# Shaping a nanobody against an archaeal homing endonuclease

We begin with a nanobody that lays all three CDR loops and part of its framework against a largely hydrophobic surface of an archaeal homing endonuclease LAGLIDADG domain-containing protein. Every structure and binding effect here is predicted by computer, not measured in a laboratory.

Target: MEGTILKSLTEIRFGVKSELFANDIHRLLKTLGIISTLTFAPRIKQKSGQHRVHIYRKENFIKFKEIGFSIPFLEERFEQLMKKYKIAENSGGSPR

Starting design: QVQLQESGGGLVQAGGSLRLSCAASGNISNILLMGWYRQAPGKERELVAGIFGNDITFYADSVKGRFTISRDNAKNTVYLQMNSLKPEDTAVYYCAVLKLNEGSYGELDPYWGQGTQVTVSS

Computed backbone of the complex, before any changes:
Amino acid sequence: MEGTILKSLTEIRFGVKSELFANDIHRLLKTLGIISTLTFAPRIKQKSGQHRVHIYRKENFIKFKEIGFSIPFLEERFEQLMKKYKIAENSGGSPR
Amino acid sequence: QVQLQESGGGLVQAGGSLRLSCAASGNISNILLMGWYRQAPGKERELVAGIFGNDITFYADSVKGRFTISRDNAKNTVYLQMNSLKPEDTAVYYCAVLKLNEGSYGELDPYWGQGTQVTVSS
Repeated sequence: MEGTILKSLTEIRFGVKSELFANDIHRLLKTLGIISTLTFAPRIKQKSGQHRVHIYRKENFIKFKEIGFSIPFLEERFEQLMKKYKIAENSGGSPR
Repeated sequence: QVQLQESGGGLVQAGGSLRLSCAASGNISNILLMGWYRQAPGKERELVAGIFGNDITFYADSVKGRFTISRDNAKNTVYLQMNSLKPEDTAVYYCAVLKLNEGSYGELDPYWGQGTQVTVSS
């Protein structure tokens, strides 16, 4: 498992314990103009699965960074994610 | 872990005001959001208001224009100013902190205060 930012640098992803709470996070992100997708992932190690909130695409990564709080244990991978998409952002790249 | 200290609930007449406070202490790293949920008897807990690290705020439609969430310079205390209170605002109000925990699964966990009763009499 790769935690909140996948090694492929294609998404920001959160695990969420309950479905009701995942729906709240999805709605809160929408309020910030951040589009997210909800999925459910079974866990081999635990009897219950994990709800997941997925954030894709450069435009959403930009808005997520602007929330303005630190994620110290993910900082290296988050900077790699921002670097991967920065050239497309500066050149007016596709938001999709 | 994070600890939440709530205050400010009570009994108030309809049309009145209350100010709730929530101070977070302990491990306060990686907090995505601080805010308030409420739960009235026989109803589900609902998100009332939240504030993000960039001070962008969220409000439930039922409280927009009447409630204001704010954060002080300490960054670890949020306030909910509740004006023009109605009997339907009667509920237990819970401070909530959404915190991103390290680990293989990258879970975003809620941490809850003990709750403070708000009662609005007609």

Numbering runs sequentially along each chain, not by an antibody scheme. CDR1 meets target Phe69 and Phe73, while CDR2 covers target Leu32 and Ile67. CDR3 rests on target Phe14 and Phe21 and pairs its backbone with Gly15.

## Step 1: Asp98 and Phe105

With aspartate in place of Leu98 and phenylalanine in place of Tyr105, the nanobody is predicted to bind far worse. The old side chains touch target Phe21 and Met1, respectively; the variant has no reliable pose. A charge against Phe21's ring is plausibly costly, but this step cannot separate the substitutions.

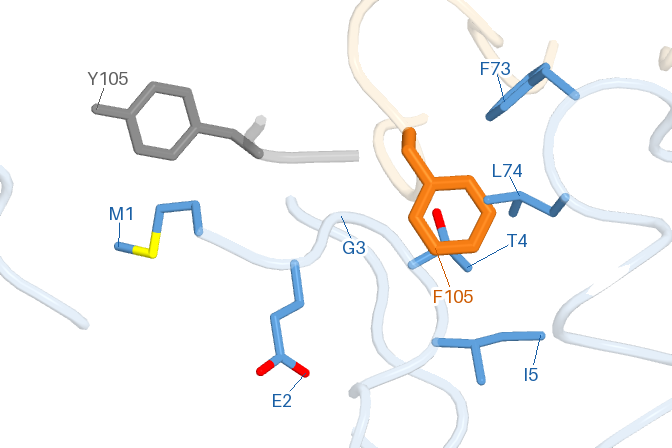
Phenylalanine in place of Tyr105, overlaid on the earlier pose near target Met1, with the old side chain gray, the new orange and target residues blue. Throughout, dashed lines are the polar contacts of just the one model drawn; some don't hold up in repeat predictions, and the text doesn't count them.

## Step 2: Leu56

Leucine in place of Ile56 ranks about the same. Packing against target Leu32 gives way to glancing contact with Glu66 and Ile67, suggesting that this packing is dispensable. The start remains our working design.

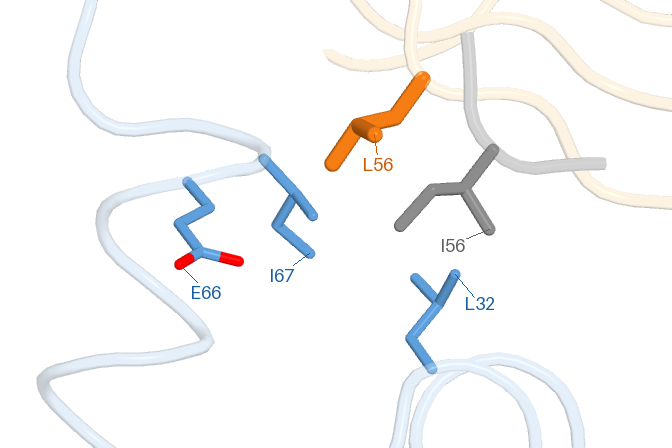
Leucine in place of Ile56, beside target Leu32, Glu66 and Ile67.

## Step 3: Arg52

Arginine in place of Phe52 is expected to hurt greatly. The original ring lies against target Leu32 and Ile67, and the variant cannot be placed with confidence. That greasy patch probably offers too little compensation for burying a charge.

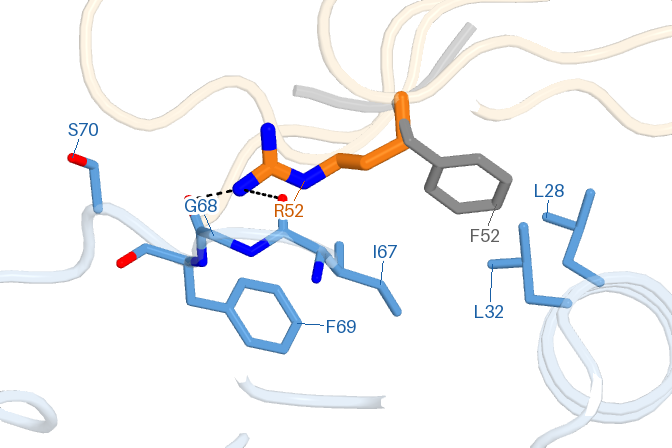
Arginine in place of Phe52, with target Leu28, Leu32 and Ile67.

## Step 4: Tyr52 and Arg104

Tyrosine in place of Phe52, with arginine in place of Ser104, leaves predicted affinity about level. Tyrosine keeps contact with target Ile67 and hydrogen-bonds to Gly68's backbone, while arginine finds no steady partner. Losses elsewhere may offset the new bond. Neither substitution stays.

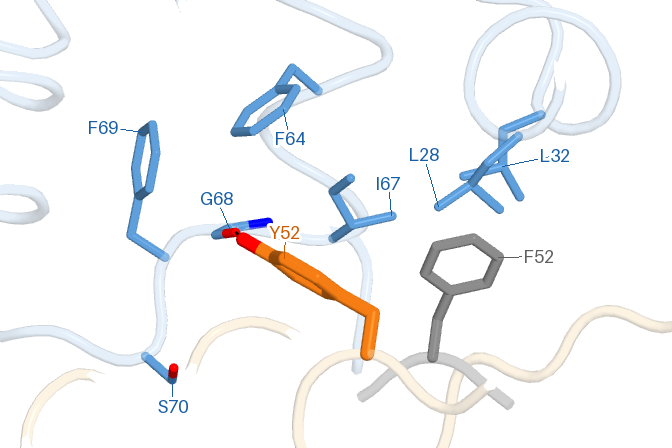
Tyrosine in place of Phe52, near target Ile67 and Gly68.

## Step 5: Pro98, Trp102 and Leu105

Proline in place of Leu98, tryptophan in place of Glu102 and leucine in place of Tyr105 come out far behind in the prediction. The originals touch target Phe21, Phe73 and Met1, respectively. Proline may distort CDR3, but without a trustworthy pose we cannot assign blame.

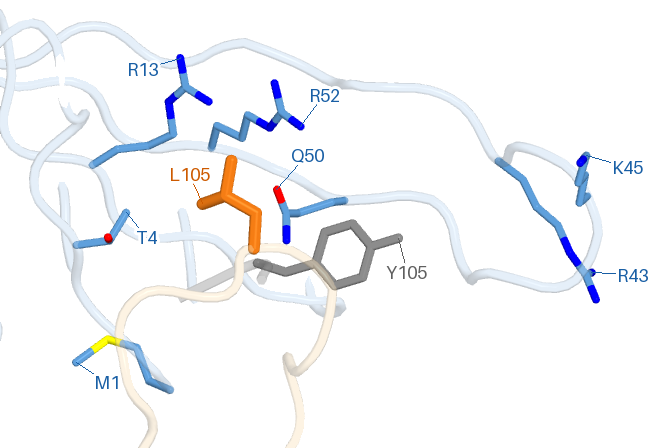
Leucine in place of Tyr105, with target Met1, Thr4 and Arg13.

## Step 6: Gln102

Glutamine in place of Glu102 makes little predicted difference. Glutamate leans on target Phe73, whereas glutamine holds no lasting contact, so neither that contact nor the charge seems essential. We keep glutamate.

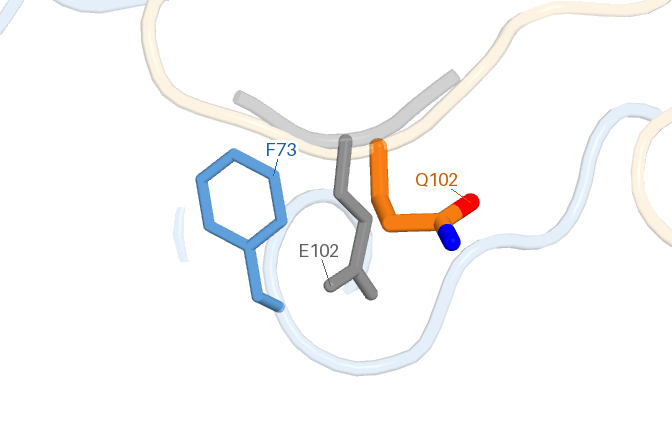
Glutamine in place of Glu102, with target Phe73.

## Step 7: Asn104, His105 and Asn109

The design ranks worse with asparagine in place of both Ser104 and Asp109 and histidine in place of Tyr105. Of the originals, only tyrosine makes substantial contact, with target Met1. The variant's pose is uncertain, leaving the decline unexplained.

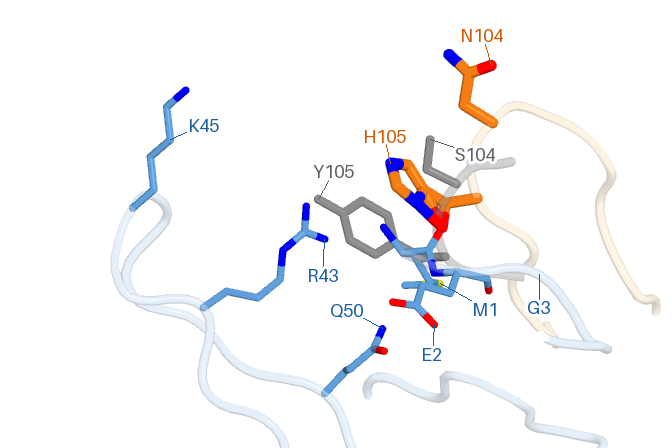
Histidine in place of Tyr105 and asparagine in place of Ser104, with target Met1, Glu2 and Gly3.

## Step 8: Gly30

With glycine in place of Asn30, the nanobody is predicted to bind better. It trades packing against target Phe73 for a backbone-to-backbone hydrogen bond with Ser70. Glycine's flexibility and lack of a side chain may let CDR1 approach more closely. This becomes the working design.

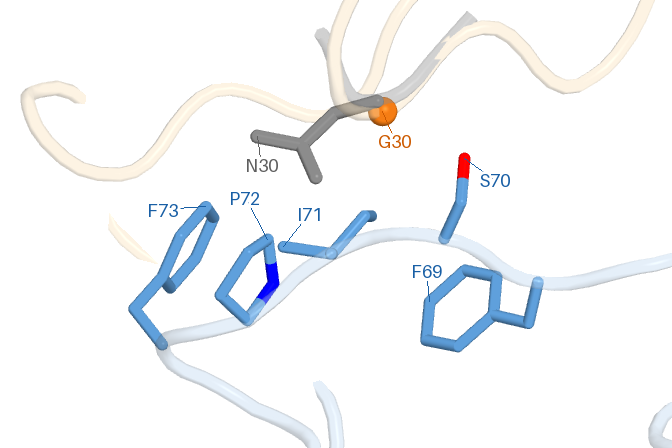
Glycine in place of Asn30, beside target Ser70 and Phe73.

## Step 9: Ala29, Leu102 and His105

Alanine in place of Ser29, leucine in place of Glu102 and histidine in place of Tyr105 lower the predicted affinity. Leucine still meets target Phe73, and the other two positions only graze the target before and after. The contacts offer no clear explanation.

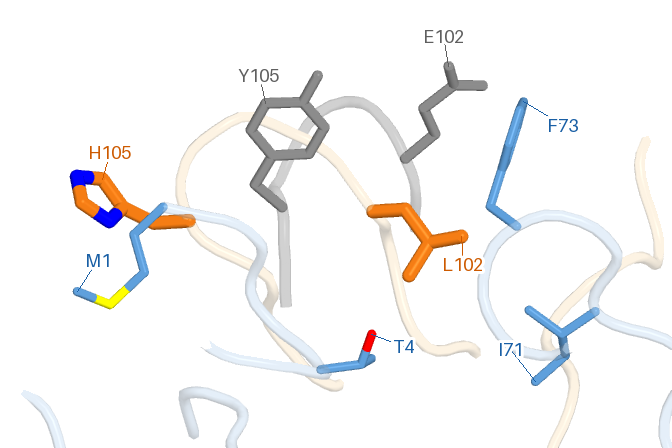
Histidine in place of Tyr105 and leucine in place of Glu102, near target Met1 and Phe73.

## Step 10: Ile100 and Ala106

Isoleucine in place of Leu100, with alanine in place of Gly106, is expected to hurt. Position 100 keeps target Phe14 but exchanges Thr4 and Ile71 for Phe73; alanine preserves the backbone bond to target Gly15. Either isoleucine's branching near the backbone or alanine's added methyl could disturb a close fit.

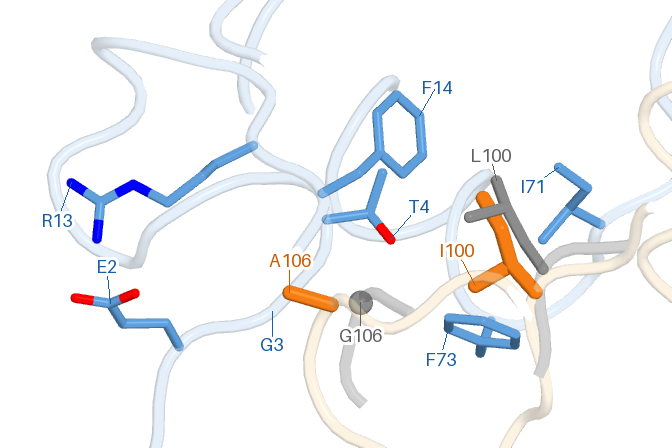
Isoleucine in place of Leu100 and alanine in place of Gly106, near target Thr4, Phe14 and Ile71.

## Step 11: Phe32

Phenylalanine in place of the binder's Leu32 comes out roughly even in the prediction. Contact shifts from target Phe69 to Phe14 and Ile67, apparently an equal hydrophobic trade. Leucine stays.

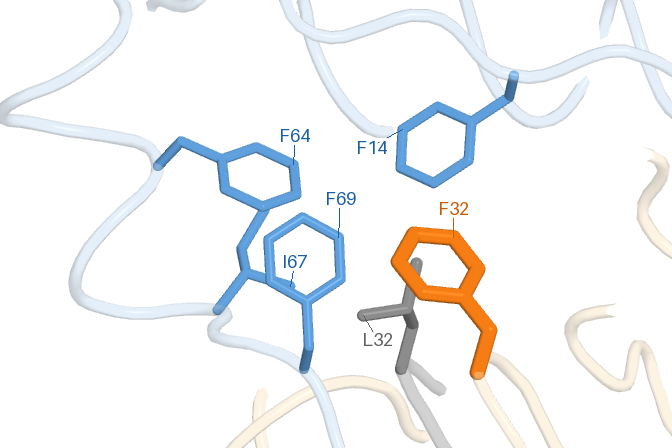
Phenylalanine in place of binder Leu32, among target Phe14, Ile67 and Phe69.

## Step 12: Arg54, Tyr58 and Phe105

Arginine in place of Asn54, tyrosine in place of Phe58 and phenylalanine in place of Tyr105 come out ahead in the prediction. Position 54 exchanges its packing and its bond to target Glu66 for backbone pairing with Ile67. Tyr58 retains target Leu28 and adds a hydrogen bond to Arg27, as suits a ring with a polar tip. Position 105 remains peripheral, hinting that aspartate causes the trouble in step 1. All three join the working design, though none earns individual credit.

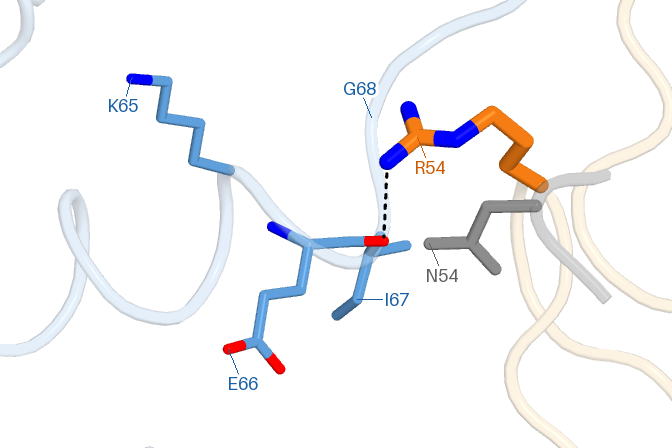
Arginine in place of Asn54, with the old binder overlaid on the new pose, near target Glu66 and Ile67.

## Step 13: Ile33 and Leu52

With isoleucine in place of Leu33 and leucine in place of Phe52, predicted affinity is lower. Phenylalanine spans target Leu28, Leu29, Leu32 and Ile67; the smaller leucine reaches only Ile67. Position 33 also loosens against target Leu28, so both substitutions may leave this hydrophobic patch underfilled.

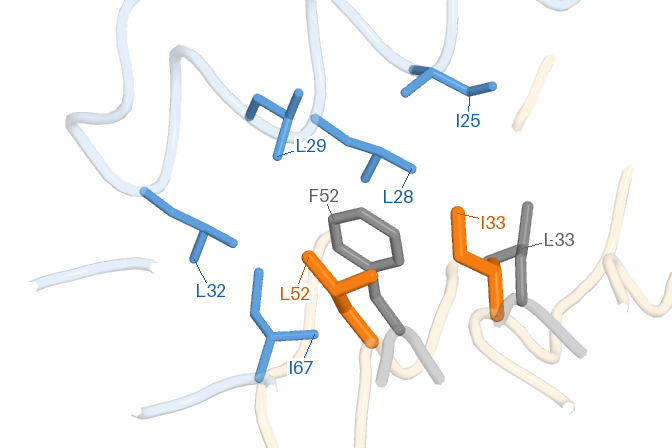
Leucine in place of Phe52 and isoleucine in place of Leu33, near target Leu28 and Ile67.

## Step 14: Ile32, Lys53 and Leu105

Isoleucine in place of binder Leu32, lysine in place of Gly53 and leucine in place of Phe105 rank far worse. Contacts at 32 and 105 hardly change. Lysine gains a salt bridge to target Glu75 and a hydrogen bond to Phe69's backbone, but binder Arg54 loses its pairing with target Ile67. Perhaps a long side chain here forces CDR2 out of position.

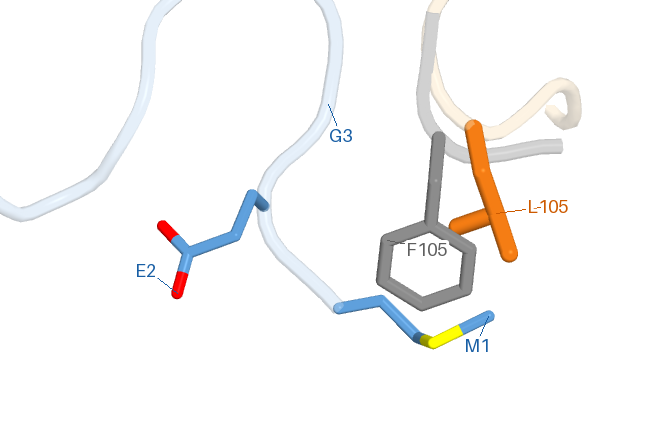
Leucine in place of Phe105, near target Met1, Glu2 and Gly3.

## Step 15: Leu28 and Gly56

Leucine in place of Ile28, with glycine in place of Ile56, is expected to help. Binder position 28 has no steady contact either way, and glycine gives up most contact with target Leu32, Glu66 and Ile67. Yet binder Phe52, while leaving target Leu29, now reaches Phe14, Ile25 and Phe64. Removing bulk may let the ring settle deeper, though neither substitution is tested alone. Both carry forward.

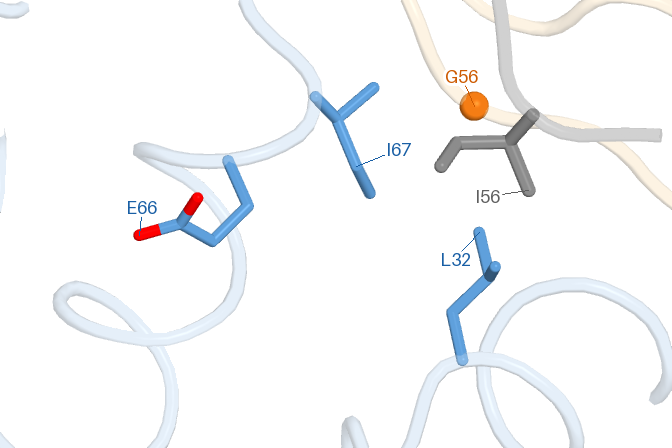
Glycine in place of Ile56, beside target Leu32, Glu66 and Ile67.

## Step 16: Tyr110

Tyrosine in place of Pro110 ranks about the same. Both touch target Phe21, and tyrosine also reaches Val16 and Ser18. The contacts do not explain why wider coverage brings no predicted gain. Proline stays.

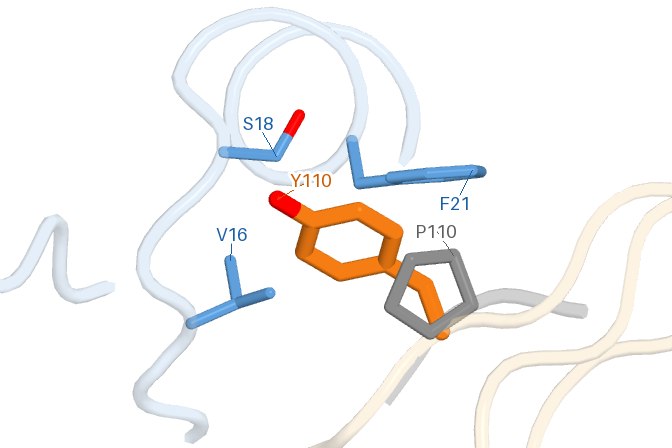
Tyrosine in place of Pro110, beside target Val16, Ser18 and Phe21.

## What this target wants

The best design comes from step 15 and carries the new residues Leu28, Gly30, Arg54, Gly56, Tyr58 and Phe105. It is predicted to bind far better than the start, with a confidently modelled interface.

Final design: QVQLQESGGGLVQAGGSLRLSCAASGNLSGILLMGWYRQAPGKERELVAGIFGRDGTYYADSVKGRFTISRDNAKNTVYLQMNSLKPEDTAVYYCAVLKLNEGSFGELDPYWGQGTQVTVSS

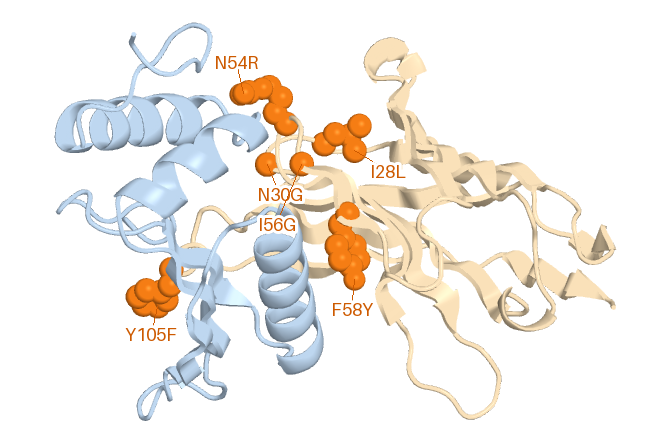
The final complex, with the target pale blue, the binder pale orange and side chains that differ from the start as orange spheres.

The predictions favor a hydrophobic center: an aromatic ring at binder position 52 against target Phe14, Ile25, Leu28 and Phe64, supported by binder leucines at 98, 100 and 108. Binder Tyr37, Leu98, Pro110 and Trp112 surround target Phe21, and an aromatic at 58 covers target Leu28 and Thr31.

Around that center, they favor backbone pairing, from binder Leu108 to target Gly15 and from binder Arg54 and Asp55 to target Ile67. In the final model, Arg54 also forms a salt bridge with target Glu75, and Tyr37 hydrogen-bonds to target Asp24. Glycines at binder positions 30, 53 and 56 appear to give the loops room.

The predictions argue directly against arginine at 52. Less certainly, because those substitutions come in groups, they discourage leucine at 52, aspartate or proline at 98, isoleucine at 100 and bulk at 53.